# Mutating a minibinder against bacterial 4-carboxymuconolactone decarboxylase

Target, 4-carboxymuconolactone decarboxylase: MSKSERFQQGAARLQDMGNNSPIGSRLLEVCPDLNDYIREFAFGDVHSRPGLSKREHELVILSAIATLGYAPVELKSHINMALNVGVTRAEILEVFIQLAVYAGFPAAVNAVFTAKEVFDERDQQGLDKDCGKDTH

Starting binder: SEQRLRQAERYYEDLLRAIERIEKKLKRAPKGDETERRRLKRVLESLREEAEEQAEYIRELRRRARQ

All structures here, and every verdict on whether a mutation helps, hurts or leaves binding alone, come from computation rather than measurement.

## Where the two binder helices meet the target

The first mutant changes R to G at position 10 and S to M at position 46. In the parent, meaning the best design so far, R10 on helix 1 hydrogen-bonds to target Q125, and S46 on helix 2 rests against target P32. The mutant ranks lower. Its placement is uncertain, but glycine may destabilize the helix, or methionine may crowd the target.

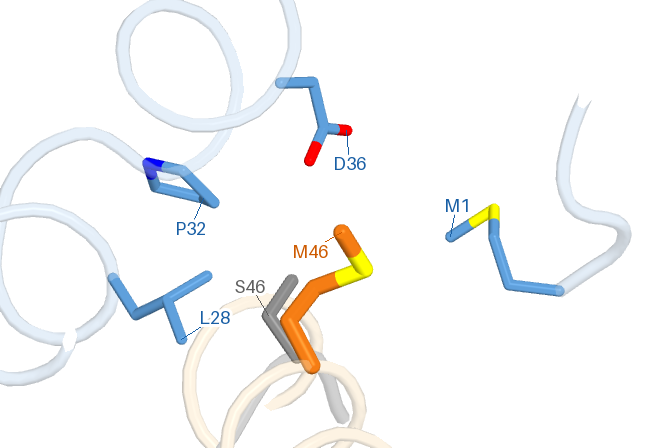
S to M at position 46 near target L28 and P32, with the old side chain gray, the new one orange and target residues blue. Only one of the repeated predictions is pictured each time, with dashes for its possible hydrogen bonds; some don't hold up in repeat predictions, and the text doesn't count them.

Next come D to H at position 14 and E to D at position 50. D14 grazes target S25, while E50 lies against target L28 and forms a salt bridge with target R39. This pair is expected to be a weaker binder. No reliable pose emerges, and neither mutation can be blamed separately.

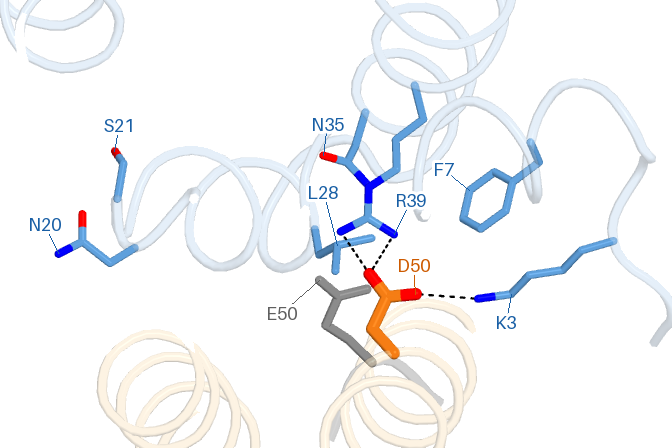
E to D at position 50, beside target L28 and R39.

Four mutations go in together: A to R at position 18, R to N at position 21, V to R at position 43 and E to D at position 50. A18, R21 and V43 all contact target E29, and E50 pairs with target R39. The result ranks far lower. There is no dependable model, though losing the R21 salt bridge and forcing arginines into small packing sites are plausible costs.

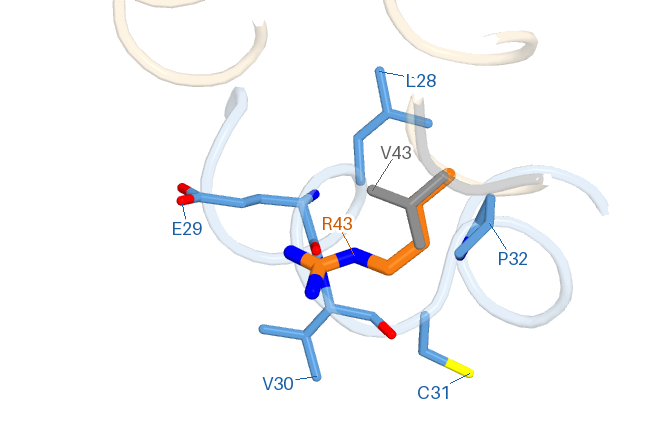
V to R at position 43, laid onto the parent's pose, with target L28 through P32.

Another mutant has Q to N at position 7 and V to S at position 43. Q7 touches target L127, and V43 sits against target E29 and P32. The ranking is essentially unchanged, so the parent stays. S43 hydrogen-bonds to the backbone of target L28 and E29, and N7 to that of target G18. Lost contacts, including the bond from Q3 to target D128, may offset these gains.

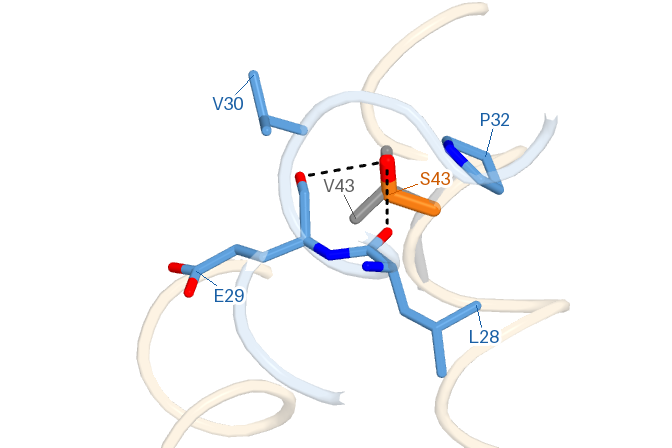
V to S at position 43, with target L28, E29, V30 and P32.

D to H at position 14 returns alongside E to D at position 53. D14 only brushes target S25, and E53 has no consistent partner. The mutant ranks lower and cannot be placed with confidence. Such sparse original contacts do not explain the drop.

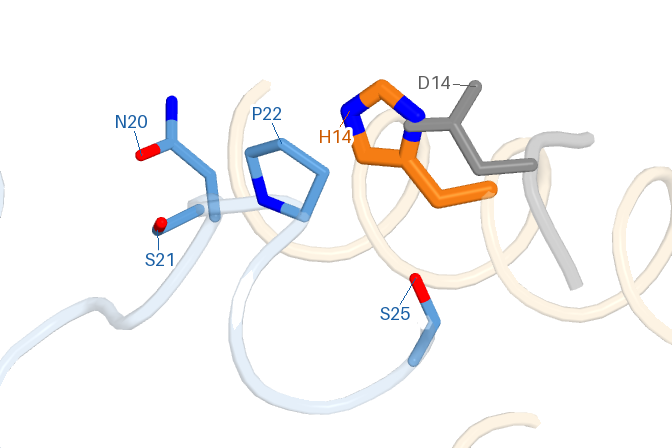
D to H at position 14, near target N20, S21, P22 and S25.

On helix 2, R to M at position 42 is paired with L to V at position 47. R42 forms a salt bridge with target D33, and L47 covers target L28 and E29. A weaker binder is expected. M42 finds no steady contact and V47 keeps only L28, so both lost charge pairing and thinner packing could contribute.

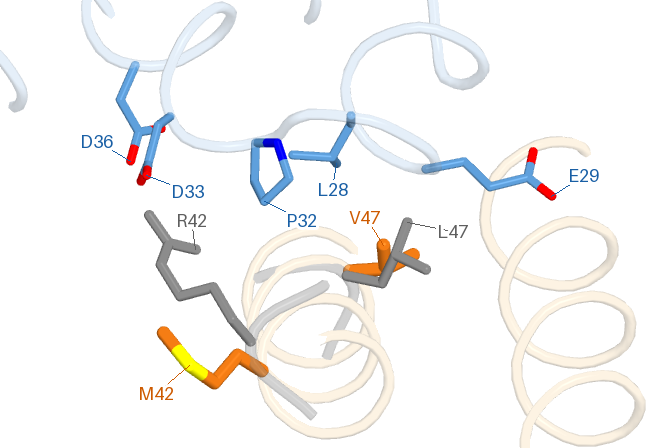
L to V at position 47 and R to M at position 42, with target L28, E29 and D33.

## The target's N20 and L127 loops and its L28 to D33 stretch

Q to N at position 7 is now made alone, shortening the side chain that meets target L127. It ranks lower, with no trustworthy pose to show why. Since the same mutation breaks even when accompanied by S43, that serine probably compensates for it.

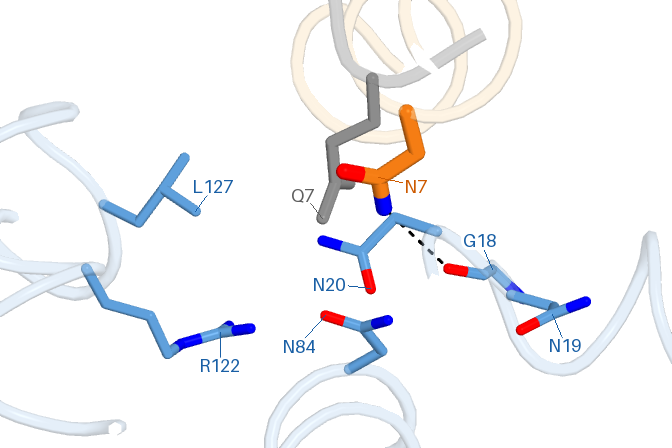
Q to N at position 7, among target G18, N20, N84 and L127.

R to A at position 42 and E to D at position 50 alter the residues bridging to target D33 and R39, respectively. This mutant is expected to be a weaker binder. Its contacts are uncertain, but alanine cannot form a salt bridge, and both replacements of R42 now appear in lower-ranking mutants.

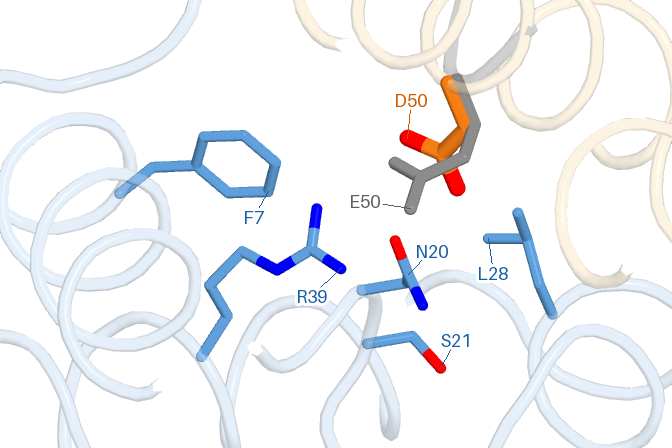
E to D at position 50, overlaid on the parent's pose near target L28 and R39.

The next pair is V to A at position 43 and L to F at position 47, whose original side chains together cover target L28, E29 and P32. It ranks lower and yields no convincing pose. A rigid aromatic ring may fit this surface less well than leucine, though the alanine could matter too.

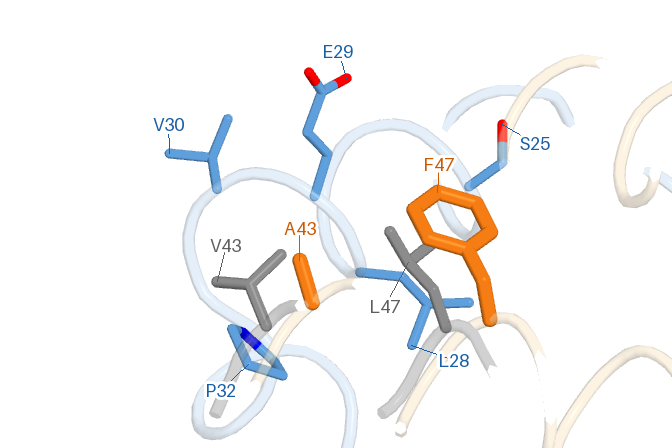
L to F at position 47 and V to A at position 43, with target S25, L28, E29 and P32.

R to I at position 10 is combined with V to S at position 43. R10 hydrogen-bonds to target Q125, and V43 leans on target E29 and P32. The mutant ranks higher and becomes the parent. I10 packs against target N20 and Q125, while S43 again bonds to the backbone of target L28 and E29. A small hydroxyl probably suits that exposed backbone, which valine's side chain cannot hydrogen-bond to, but the credit may be shared.

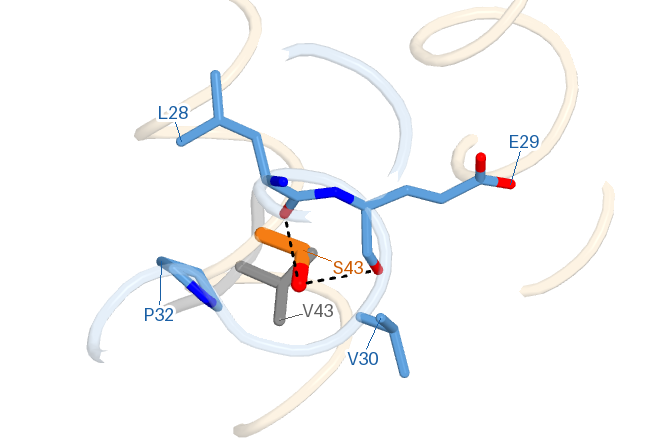
V to S at position 43, next to target L28, E29 and P32.

R to I at position 6 replaces an arginine that hydrogen-bonds to the backbone of target G126. This is expected to be a stronger binder, and I6 is carried forward. It packs against target L127, and neighboring Q7 gains contacts with target G18 and N80. The nonpolar contact with leucine seems worth more than a hydrogen bond from a long, flexible side chain.

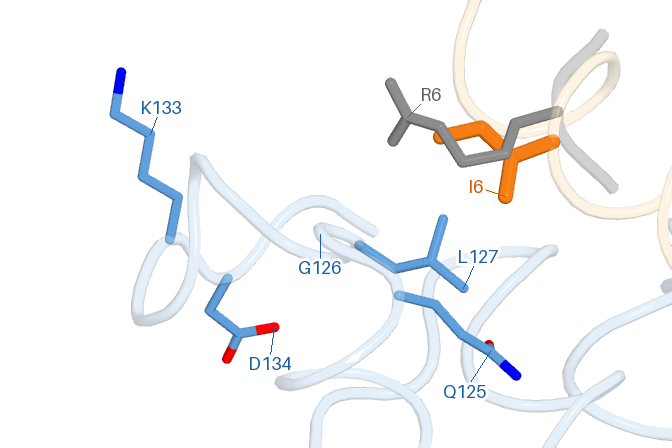
R to I at position 6, beside target Q125, G126 and L127.

A broader mutant carries L to S at position 15, K to R at position 25, S to V at position 46 and L to I at position 47. L15 touches target S25, K25 skims target E29, S46 meets target P32, and L47 spans target S25, L28 and E29. It ranks far lower. S15 hardly reaches target S25, I47 loses E29, V46 shifts to L28, and R25 has no regular partner. Binder Y11 also loses its packing against target G24 and S25, suggesting a poorer fit along this target helix.

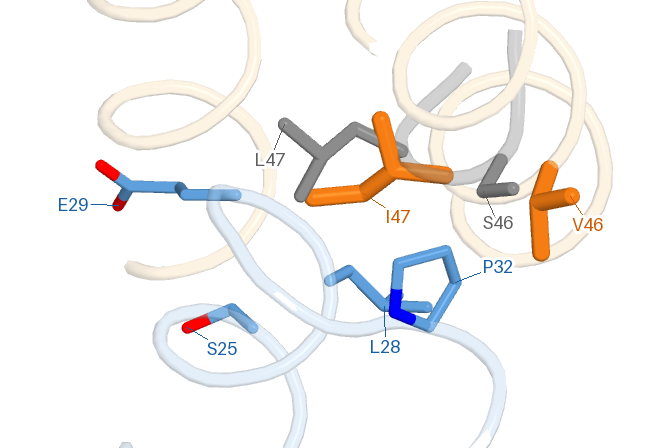
L to I at position 47 and S to V at position 46, with target S25, L28, E29 and P32.

## Helix 1 along target Q15 to P22

Q to N at position 7 and D to H at position 14 now appear together. In this parent, Q7 contacts target G18, N20, N80 and N84, and D14 lies against target P22. The combination ranks higher, and both are kept. N7 hydrogen-bonds to target N20 and N84, while H14 stays against P22 and bonds to the N20 backbone. Each mutation features in earlier losses, so the benefit probably depends on their pairing or on the I6, I10 and S43 background.

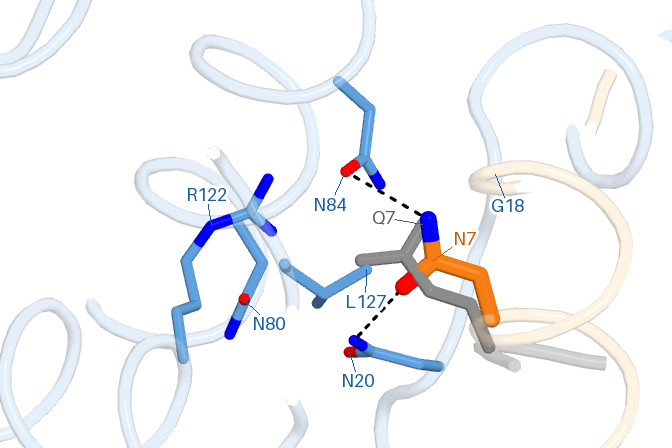
Q to N at position 7, with target G18, N20, N80, N84 and L127.

R to K at position 4 changes a residue that forms a salt bridge with target D16 and bonds to the backbone of target Q15 and D16. Predicted binding is about the same, and R4 stays. Lysine retains only the salt bridge, which suggests that charge is the useful feature here.

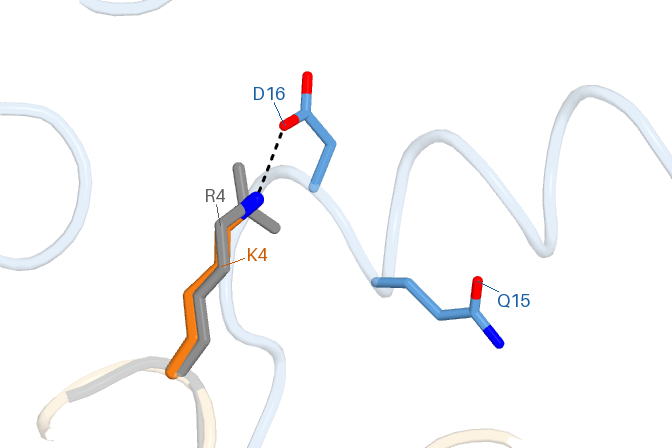
R to K at position 4, beside target Q15 and D16.

I to M at position 10 swaps the side chain lying against target N20 and Q125. The mutant ranks about level with the parent and is not adopted. Methionine touches the same two residues, so the site appears to accept either nonpolar shape.

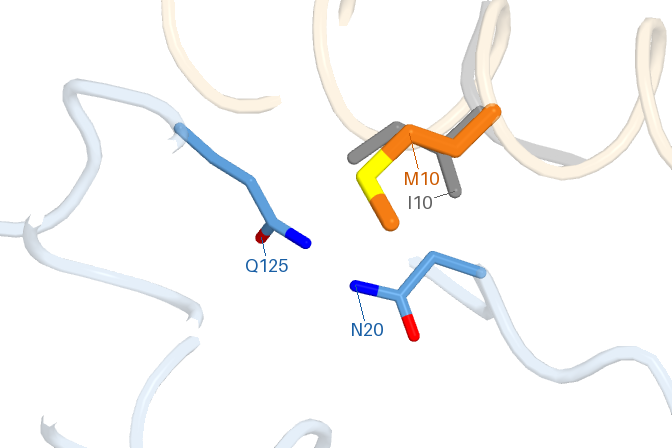
I to M at position 10, with target N20 and Q125.

## The target's L28 surface and G18 loop

This mutant combines I to V at position 22, S to A at position 46, E to D at position 50 and E to D at position 53. I22 touches target E29, S46 now just grazes target L28 and P32, E50 contacts target L28 and R39, and E53 lacks a steady partner. A stronger binder is expected, and all four mutations enter the parent. The contacts, including the salt bridge to target R39, are essentially unchanged and do not explain the gain. D50 and D53, both seen in earlier losses, are at least tolerated in this setting.

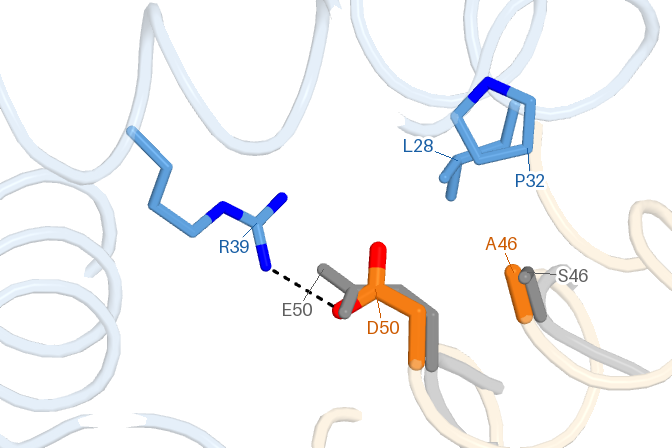
E to D at position 50 and S to A at position 46, near target L28, P32 and R39.

N to D at position 7 puts a charge on a residue that packs against target G18, N20 and L127 and hydrogen-bonds to N20 and N84. The mutant ranks lower. D7 adds a bond to target N80 but leaves L127, and R4 loses its salt bridge to target D16. A carboxylate may cost more to strip of water than the added bond repays.

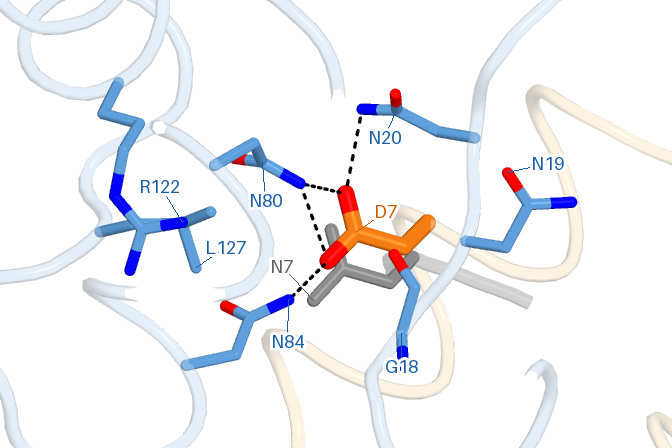
N to D at position 7, among target G18, N20, N80, N84 and L127.

Q to F at position 3 comes with Y to A at position 11. Q3 rests on target L127, while Y11 lightly touches several target residues, including N20, S25 and R39. The expectation is a weaker binder. F3 moves to target G18 and N84, A11 makes little contact, and N7 loses target N84 and L127. The new ring may disturb N7, or removing tyrosine may leave a gap.

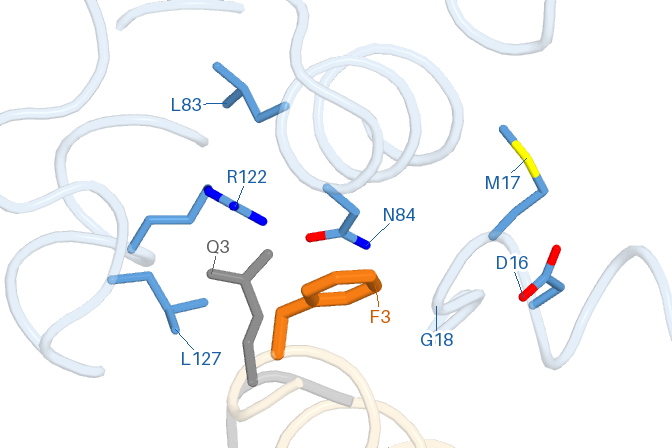
Q to F at position 3, with target G18, N84 and L127.

L to K at position 47 replaces the leucine spanning target S25, L28 and E29. This mutant ranks far lower, and no reliable complex is modelled. The likely cause is a charged group placed where the interface depends on nonpolar packing against target L28.

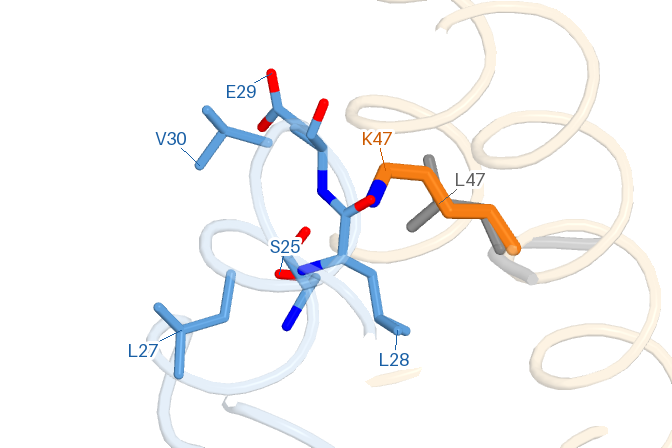
L to K at position 47, superimposed on the parent's pose near target S25, L28 and E29.

## The whole interface

The best design overall ranks far higher than the start and has a confidently predicted interface. It carries I6, N7, I10, H14, V22, S43, A46, D50 and D53.

Final binder: SEQRLINAEIYYEHLLRAIERVEKKLKRAPKGDETERRRLKRSLEALREDAEDQAEYIRELRRRARQ

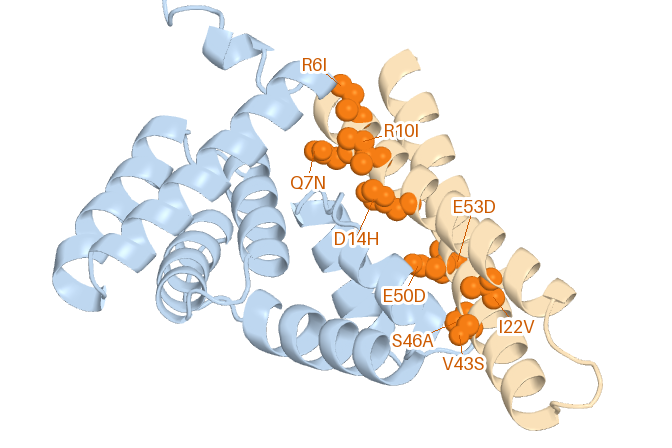
The final complex, with the target pale blue, the binder pale orange and side chains that differ from the start as orange spheres.

On helix 1, the predictions favor isoleucine at position 6 against target L127, and isoleucine or methionine at position 10 against target N20 and Q125. In that background they favor a neutral asparagine at position 7 together with histidine at position 14, both hydrogen-bonding to target N20. Either arginine or lysine serves at position 4, opposite target D16. Farther along, the best design retains L15 on target S25, with a small A18 and a positive R21 at target E29.

On helix 2, the predictions favor leucine at position 47 over target L28, and serine at position 43 to bond with the adjacent target backbone. Salt bridges flank this patch, from R42 to target D33 and from an acidic residue at position 50 to target R39.

The clearest things to avoid are lysine at position 47 and aspartate at position 7, each tested alone. Combined mutants also argue, less directly, against removing R21 or R42, shrinking L15, putting arginine at positions 18 and 43, or pairing F3 with A11.